# An antibody Fv against a bacterial GIY-YIG nuclease family protein

The binder covers a patch of a bacterial GIY-YIG nuclease family protein made up of a helix face, a strand rich in aromatic residues and the loop leading into that strand.

Target sequence: MPHSESKIKTDIKAYVRKEAGPYKSWYIGVTNDPERRLFVEHGVQKENGWWIYRGATSAAVARKVEEHFINLGMDGAPGGGDEKSDVVYAYKKTSRTKP

Starting Fv, heavy and light variable domains: VH: QVQLVQSGAEVKKPGSSVKVSCRASGGTFNDYRISWVRQAPGQGLEWMGGILPSSGTTHYAQKFQGRVTITADASTSTAYMELSSLRSEDTAVYYCARTPDGPGGWRDGGDSYLAYWGQGTLVTVSS VL: AIRMTQSPSSVSASVGDRVTITCRASQSILIFLAWYQQKPGKAPKLLIYSADSLQSGVPSRFSGSGSGTDFTLTISSLQPEDFATYYCQQYYSNPLTFGPGTKVDIK

Predicted structure:
């Protein structure tokens, strides 16, 4: 279910605030396969980790959200994903995750 | 389309137990929390507890701790709520409810609003 | 547990009226607040999540606002099908808690 840029930003900000953690403790990216990216490639724990992903209305919107949070201090790899990467995801980094 | 179908109405004696079922269809059962909410006649909504089926992790409201047991059976996509030592004030409609589908979700820590609701099960406790 | 209150407990209103319902949390819940509509004999229906986000299929006359401890549900032009009881609910932390409800009746 696609979401607007504004809604995705609001949701991610609220999740970060709930943990009272700084943006630098979080990683953000874009993908077309969030389950594989988060739980296999980044090693985020599905049941015990802190993570969120949201489908954007376009890959361009997903990229704008990614850039927004990188500018606020989240870790990330600008230029990741492709033209089909319309899902934004974020997770709280731990000793077990691979950014 | 996610649907939650509950077992039928029950009439119980004080001191007995009731077990209400909630069968989910139209989604991935294991990854989404199922909560139980009750509503006494003319009263508001009261959260009883919930379960995350994939881990079996449960949380209960303190008021019901020790009397309620919530379980899930992934093979039948069914959650259960059992309330023991029934009293007349336990007369209520009991709802199961589930978090929304979506591109992922908030897993723990009360991050879930309740997007899908069962039809409700009336439990009447009378002498 | 986070205590939720609602005001008013009931309101009498006419079709076309603007109705405002408030919800207060005993501590900050950020934006983790939902609004539900319930009609007699029916399950609650989700209207608003994340304080101000409209659930799919809900008419645009419904809107939510607020953050922290103070939240508002607004019906901009009341329709006959909107006479119901409205509940807020925090989902910031377990135990999940609901407000006591606001009944909206026809005048």
């Amino acid at each position: 279910m696609p979401h607007s840029e504004s809604k995705i930003k609001t949701d991610i900000k609220a999740y970060v605030r709930k943990e009272a953690g700084p943006y630098k403790s979080w990683y953000i990216g874009v993908t077309n396969d969030p389950e594989r990216r988060l739980f296999v490639e980044h090693g985020v724990q599905k049941e015990n980790g802190w993570w969120i992903y949201r489908g954007a209305t376009s890959a361009a919107v997903a990229r704008k959200v990614e850039e927004h949070f990188i500018n606020l201090g989240m870790d990330g790899a600008p230029g990741g994903g492709d033209e089909k990467s319309d899902v934004v995801y974020a997770y709280k980094k731990t000793s077990r995750t691979k950014p | 389309q996610v649907q939650l179908v509950q077992s039928g109405a029950e009439v119980k004696k004080p001191g007995s137990s009731v077990k209400v079922s909630c069968r989910a269809s139209g989604g991935t059962f294991n990854d989404y929390r199922i909560s139980w909410v009750r509503q006494a006649p003319g009263q508001g909504l009261e959260w009883m507890g919930g379960i995350l089926p994939s881990s079996g992790t449960t949380h209960y409201a303190q008021k019901f701790q020790g009397r309620v047991t919530i379980t899930a059976d992934a093979s039948t996509s069914t959650a259960y709520m059992e309330l023991s030592s029934l009293r007349s004030e336990d007369t209520a409609v009991y709802y199961c409810a589930r978090t929304p589908d979506g591109p992922g979700g908030w897993r723990d820590g009360g991050d879930s609003y309740l997007a899908y609701w069962g039809q409700g099960t009336l439990v009447t406790v009378s002498s | 547990a986070i205590r939720m209150t609602q005001s008013p407990s009931s309101v009498s209103a006419s079709v076309g009226d603007r109705v405002t319902i408030t919800c207060r949390a005993s501590q900050s819940i950020l934006i983790f607040l939902a609004w539900y509509q319930q009609k007699p004999g029916k399950a609650p229906k989700l209207l608003i999540y994340s304080a101000d986000s409209l659930q799919s299929g809900v008419p645009s006359r419904f809107s939510g606002s607020g953050s922290g401890t103070d939240f508002t549900l607004t019906i901009s032009s009341l329709q006959p099908e909107d006479f119901a009881t409205y509940y807020c609910q925090q989902y910031y932390s377990n135990p999940l808690t609901f407000g006591p409800g606001t009944k909206v009746d026809i005048k």

Numbering runs sequentially along each chain, without an antibody numbering scheme. Binder residues are marked heavy or light, and all others belong to the target. Every structure and outcome here comes from a prediction model, and none is measured.

At the start, light L30, I31, F32 and Y92 cover the helix around A14, Y15, R17 and K18, while light S50 and S53 hydrogen-bond to K7. In CDR-H3, heavy P103 rests on Y53 and heavy W106 on Y15. At the target loop, heavy D31 forms a salt bridge with K46 and heavy S54 hydrogen-bonds to E47.

## 1. Heavy G104→I

The binder is changed by heavy G104→I, and predicted binding suffers. This CDR-H3 glycine only grazes W51 and R54, and with isoleucine the model cannot place the binder reliably. The loop may need glycine's small size or backbone freedom.

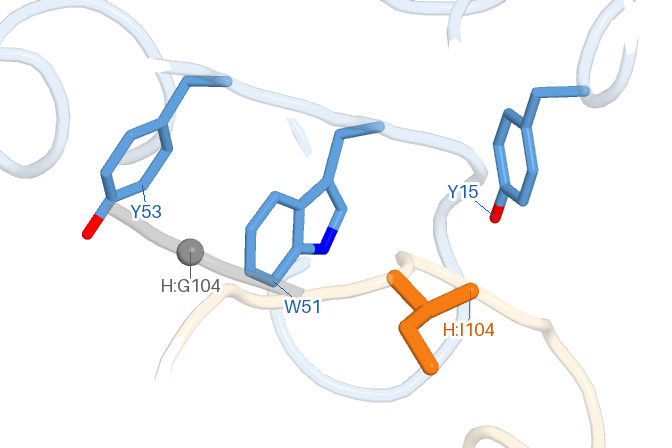
Heavy G104→I in an overlay near Y15, W51 and Y53, with the old side chain gray, the new one orange and target residues blue. Dashes in these pictures mark polar contacts in a single prediction; some don't hold up in repeat predictions, and the text doesn't count them.

## 2. Heavy P103→S

Heavy P103→S in CDR-H3 is predicted to favor binding. Proline lies against Y53, whereas serine just brushes W51 and I52, and heavy D111 gains packing on Y15. Removing the proline ring plausibly lets the loop settle differently. This mutant becomes the best design so far.

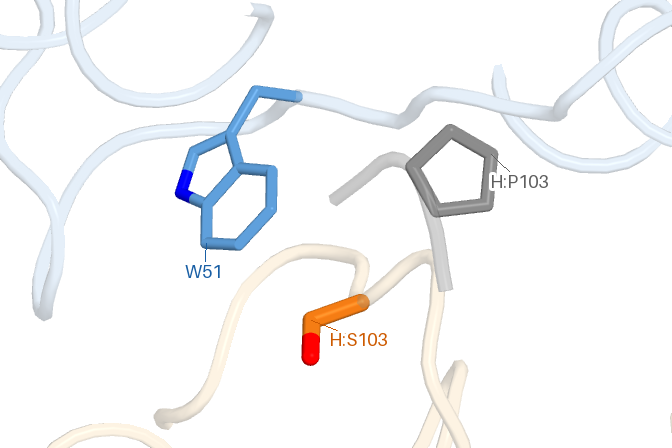
Heavy P103→S in an overlay beside W51.

## 3. Heavy G110→T

If heavy G110→T is tested, it is expected to come out far behind the best design so far. This CDR-H3 glycine lightly touches Y15 and K18, and threonine leaves no dependable pose. A branched side chain may not fit so near the helix.

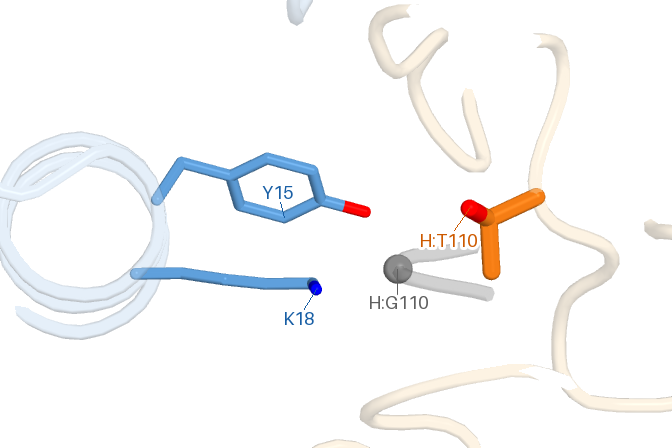
Heavy G110→T in an overlay near Y15 and K18.

## 4. Heavy G104→Q

The heavy G104→Q mutant's computed affinity is lower than that of the best design so far. Where glycine skims Y15 and W51, glutamine packs against Y15 and I52 and hydrogen-bonds to R54. Heavy G105 and R107 also gain contacts, but heavy G102 loses its bond to R54 and heavy D111 lets go of Y15. A side chain here seems to disturb the surrounding loop, even when it finds partners of its own.

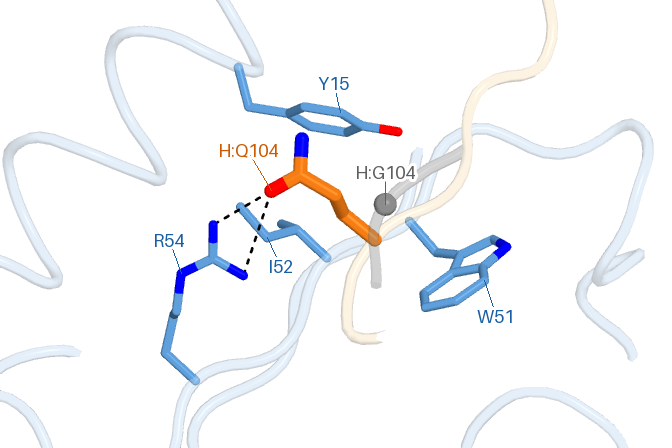
Heavy G104→Q with Y15, W51, I52 and R54.

## 5. Heavy G102→P

Carrying heavy G102→P, the binder forms a weaker modelled interaction than the best design so far. This CDR-H3 position trades a backbone hydrogen bond to R54 for one to Y53 and adds packing on W51. However, heavy D31 loses its salt bridge to K46, and heavy D111 loses both its bond and its packing with Y15. Proline's rigid backbone may pull these partners out of line.

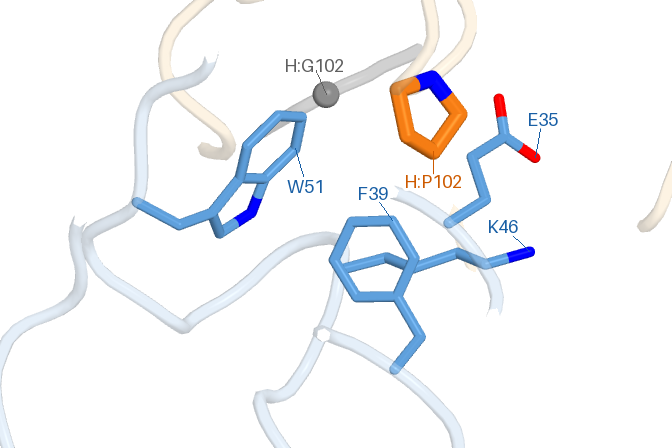
Heavy G102→P in an overlay near E35, K46 and W51.

## 6. Light S50→L

Next to the best design so far, the light S50→L mutant is predicted to bind far worse. The CDR-L2 serine now sits at the edge of contact with K7 and D11, and leucine yields no trustworthy complex. A larger, nonpolar group probably suits this charged spot poorly.

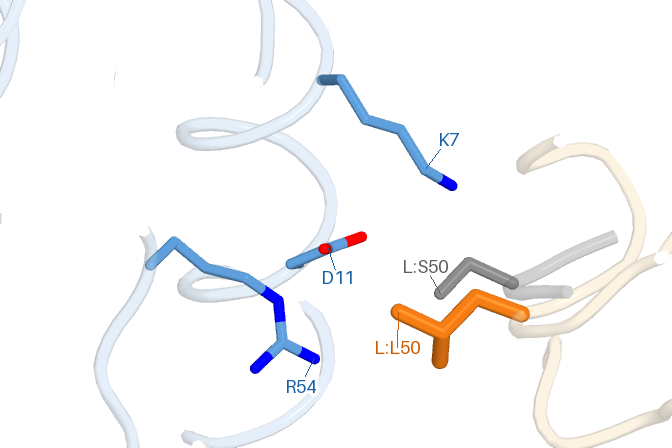
Light S50→L with K7, D11 and R54.

## 7. Light F32→V and light S50→G

Light F32→V and light S50→G go in together, and a large loss of predicted binding follows. The CDR-L1 phenylalanine spans A14, Y15 and K18, while the serine hardly meets K7 and D11. The mutant's placement is uncertain. Losing the broad ring is a plausible cause, but the two mutations cannot be separated.

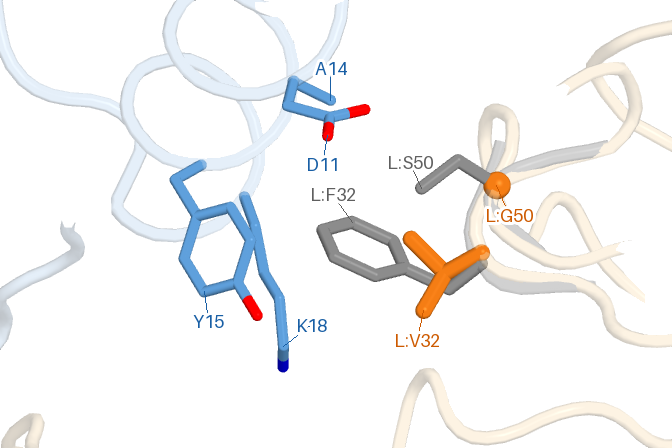
Light F32→V and light S50→G in an overlay near D11, A14, Y15 and K18.

## 8. Heavy G104→W and light Y49→H

Heavy G104→W with light Y49→H strongly disfavors binding in the model. One replaces the glycine near Y15 and W51 with the bulkiest side chain, and the other replaces a framework tyrosine that hydrogen-bonds to target residue H3. No reliable pose emerges. The result fits the earlier losses at heavy 104, though either mutation could be responsible.

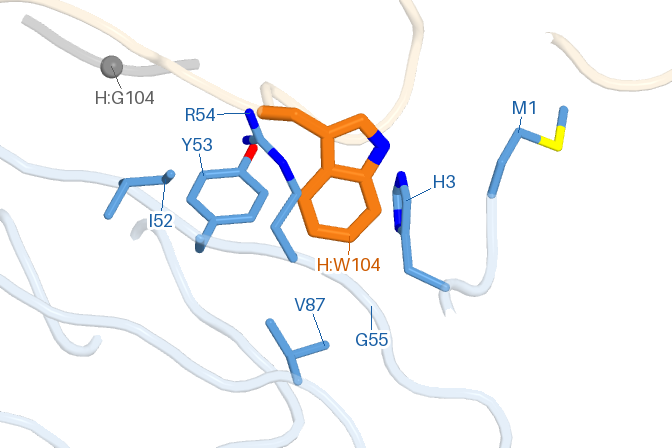
Heavy G104→W in an overlay near I52, Y53 and R54.

## 9. Heavy G110→A and light Y49→V

A mutant with heavy G110→A and light Y49→V is expected to trail the best design so far by a wide margin. Alanine adds a methyl group where glycine grazes Y15 and K18, and valine cannot reproduce the tyrosine's hydrogen bond to H3. The model finds no convincing arrangement, and each mutation's share is unknown.

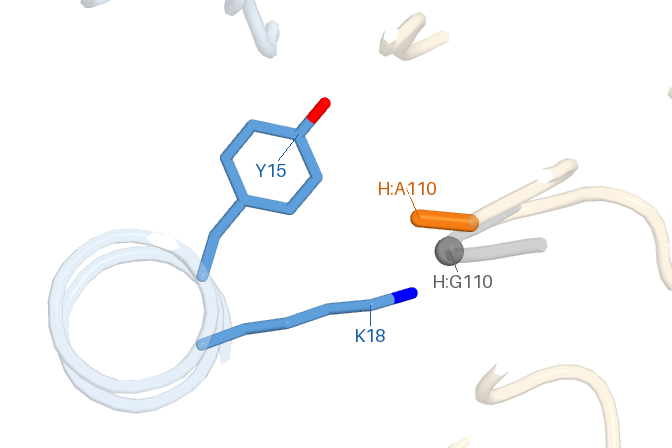
Heavy G110→A with Y15 and K18.

## 10. Light Y49→K

With light Y49→K alone, computed affinity is much lower than for the best design so far. Replacing the tyrosine that bonds to H3 again leaves the pose unresolved. This framework position matters in its own right, perhaps because a flexible, charged lysine cannot stand in for a ring with a well-placed hydroxyl.

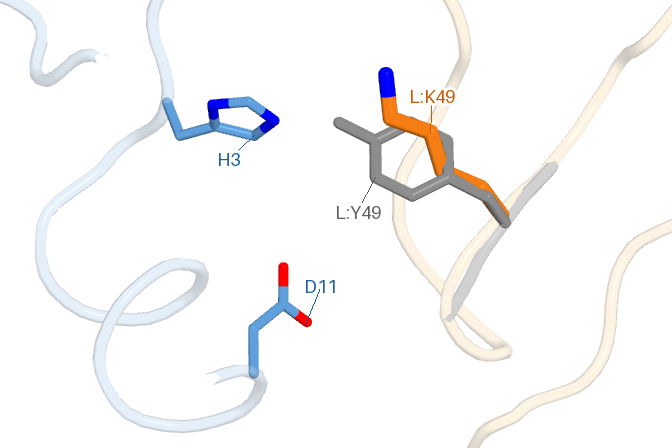
Light Y49→K in an overlay near H3 and D11.

## 11. Heavy T57→K and light Y49→F

Carrying heavy T57→K and light Y49→F, the binder makes a far weaker predicted interaction than the best design so far. In CDR-H2, threonine's hydrogen bond to E47 gives way to lysine packing, with no salt bridge despite the opposite charges. Phenylalanine rests against H3 but lacks the hydroxyl to bond with it. Either lost hydrogen bond, or both, could underlie the drop.

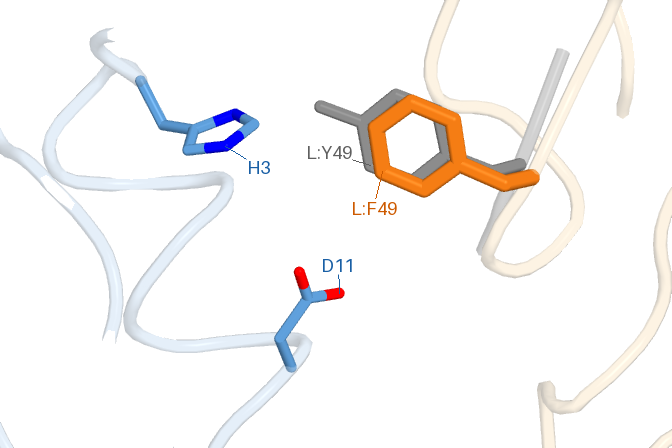
Light Y49→F with H3 and D11.

## 12. Heavy R107→T and light Y92→Q

Against the best design so far, the mutant with heavy R107→T and light Y92→Q is modelled to bind much worse. The CDR-H3 arginine only skirts E47 and N48, whereas the CDR-L3 tyrosine packs against K18 and makes a backbone hydrogen bond with it. The mutant has no settled pose. Tyrosine has more contact to lose, but this pair does not isolate it.

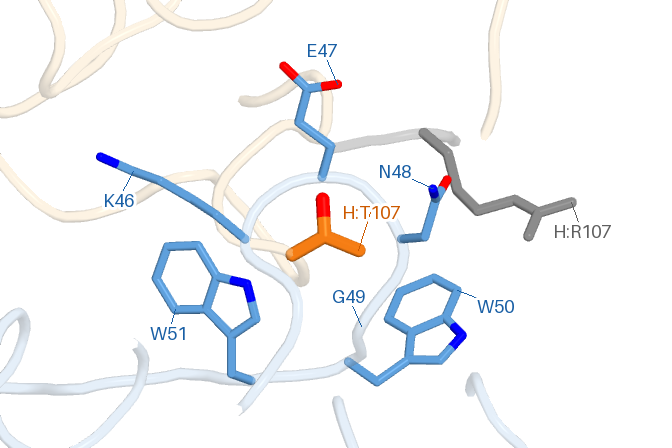
Heavy R107→T in an overlay near E47, N48 and W50.

## 13. Heavy G102→L and light D52→E

The binder receives heavy G102→L and light D52→E, and predicted binding improves. Leucine packs on W51, and its backbone hydrogen bond goes to Y53 where glycine's went to R54. Heavy S103 now pairs backbone to backbone with Y53, packs against it and bonds to R54. Heavy D31 also moves clear of the like-charged E35.

In exchange, the CDR-L2 salt bridge from light D52 to K7 fades to a glancing touch with glutamate, heavy T57 loses its bond to E47, and heavy D111 stops packing on Y15. Leucine may offer proline's contacts without its rigidity, although neither mutation is tested alone. Both carry forward in the new best design so far.

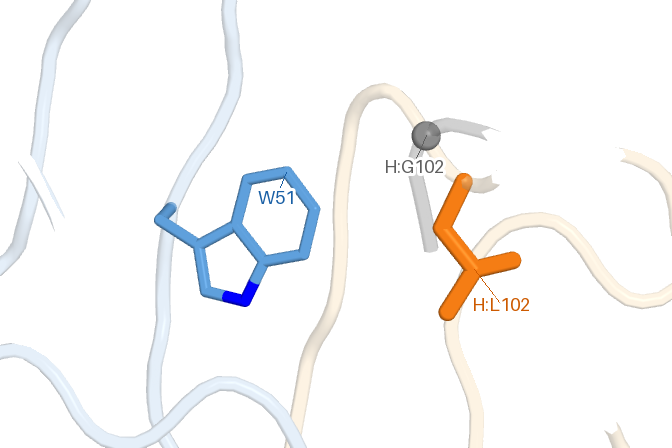
Heavy G102→L in an overlay beside W51.

## 14. Light L30→Y

Light L30→Y in CDR-L1 heavily disfavors predicted binding. Leucine lies against R17 and K18, whose long side chains offer nonpolar surface beneath their charged tips. With tyrosine the binder cannot be placed with confidence, possibly because the ring is too long or rigid for this spot.

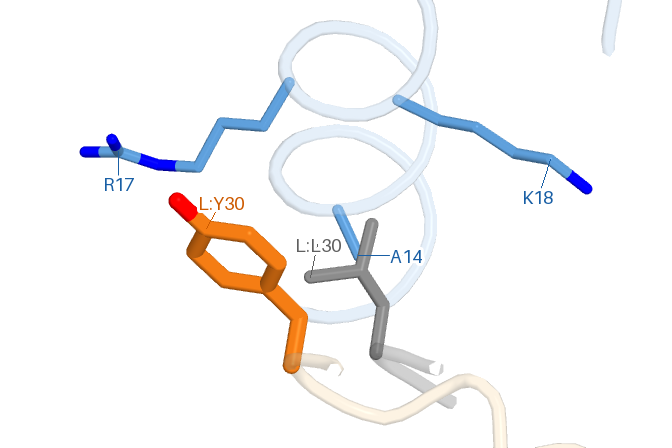
Light L30→Y with A14, R17 and K18.

## 15. Light Y92→N

If light Y92→N is tested, it should fall well behind the best design so far, by the model's prediction. Tyrosine supplies packing and a backbone hydrogen bond at K18, and asparagine gives no credible pose. Both amide replacements at this position belong to poorly ranked mutants, suggesting that the ring against the lysine matters.

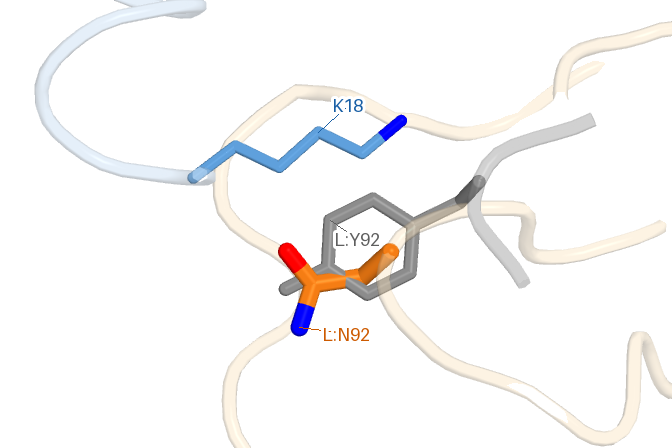
Light Y92→N beside K18.

## 16. Heavy L52→S

The heavy L52→S mutant has a far lower computed affinity than the best design so far. Like leucine, the CDR-H2 serine packs on E47, and it adds a hydrogen bond, while heavy S55 gains packing there too. Yet heavy W106 and D111 both lose contacts with Y15. A small residue here may shift the binder toward E47 at the expense of its hold on the helix.

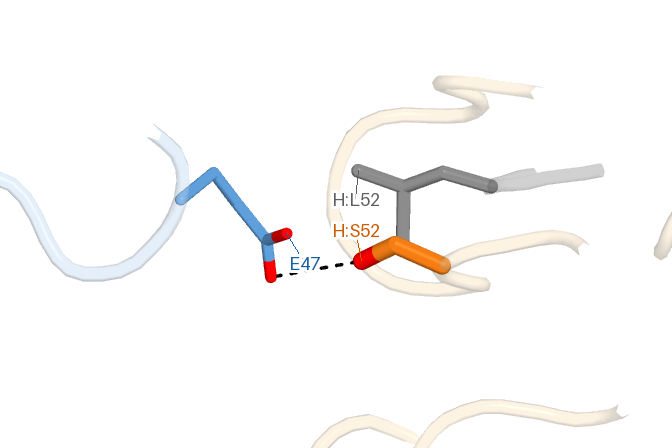
Heavy L52→S beside E47.

## 17. Heavy L52→Y

Carrying heavy L52→Y, the binder forms a stronger predicted interaction than the best design so far. Tyrosine keeps the packing on E47, heavy T57 regains its hydrogen bond to that residue, and light I31 adds packing on T10, while heavy R107 loses its packing on W50. Together with the serine result, this suggests that bulk here helps seat the binder. The mutation is kept.

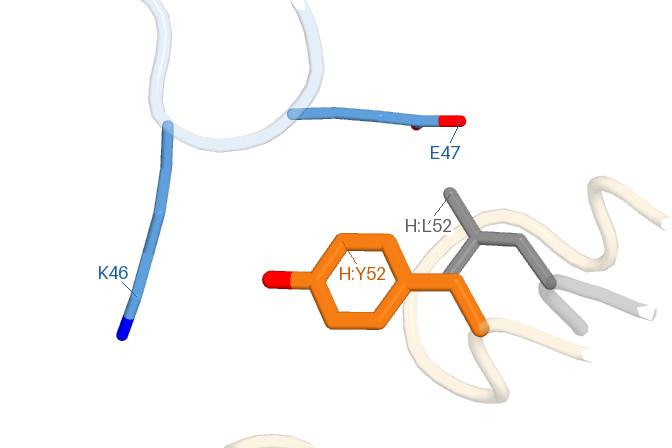
Heavy L52→Y with K46 and E47.

## 18. Light N94→D

Next to the best design so far, the light N94→D mutant is predicted to bind worse. Neither residue at this CDR-L3 position makes steady contact with the target, yet the heavy D31 salt bridge to K46 and the heavy T57 bond to E47 disappear. Local contacts do not explain these losses.

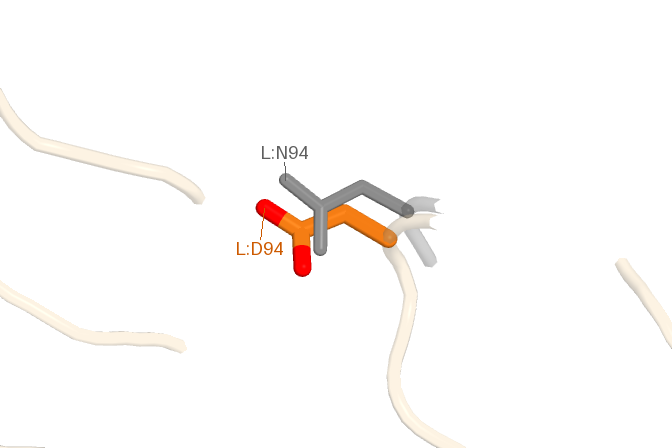
Light N94→D, with no target residue near enough to draw.

## What the predictions favor

The overall best is mutant 17, which carries heavy L52→Y, G102→L and P103→S along with light D52→E. Its predicted binding is far better than that of the starting design, and its modelled interface is confident.

Final sequence: VH: QVQLVQSGAEVKKPGSSVKVSCRASGGTFNDYRISWVRQAPGQGLEWMGGIYPSSGTTHYAQKFQGRVTITADASTSTAYMELSSLRSEDTAVYYCARTPDLSGGWRDGGDSYLAYWGQGTLVTVSS VL: AIRMTQSPSSVSASVGDRVTITCRASQSILIFLAWYQQKPGKAPKLLIYSAESLQSGVPSRFSGSGSGTDFTLTISSLQPEDFATYYCQQYYSNPLTFGPGTKVDIK

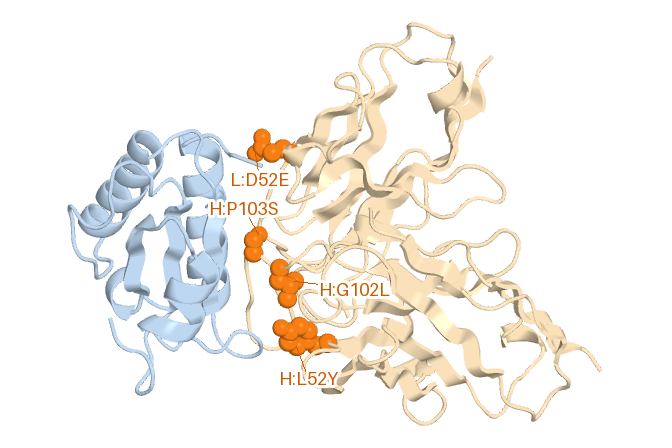
The final complex, with the target pale blue, the binder pale orange and side chains that differ from the start as orange spheres.

Along the target strand, the predictions favor a CDR-H3 that makes backbone hydrogen bonds. Heavy G105 pairs with W51 and the small, polar heavy S103 with Y53, while heavy L102 lays a nonpolar side chain on W51. Heavy W106 spans Y15, K18 and W50, and the acidic heavy D111 links Y15 and R54.

On the helix, they favor nonpolar and aromatic cover from light L30, I31, F32 and Y92, with a small serine at light 50 near K7. Tyrosine remains the preferred residue at light 49, although its bond to H3 is not among the final contacts. At the target loop, they favor an acidic heavy D31 opposite K46, a large ring at heavy 52 against E47, and hydroxyls at heavy 55 and 57 bonding to E47.

The predictions argue against side chains at heavy G104 and G110, proline at heavy 102 or 103, serine at heavy 52, tyrosine at light 30, leucine at light 50, an amide in place of light Y92 and aspartate at light 94. A new local contact does not ensure better predicted binding, especially when contacts with Y15 are lost along the way.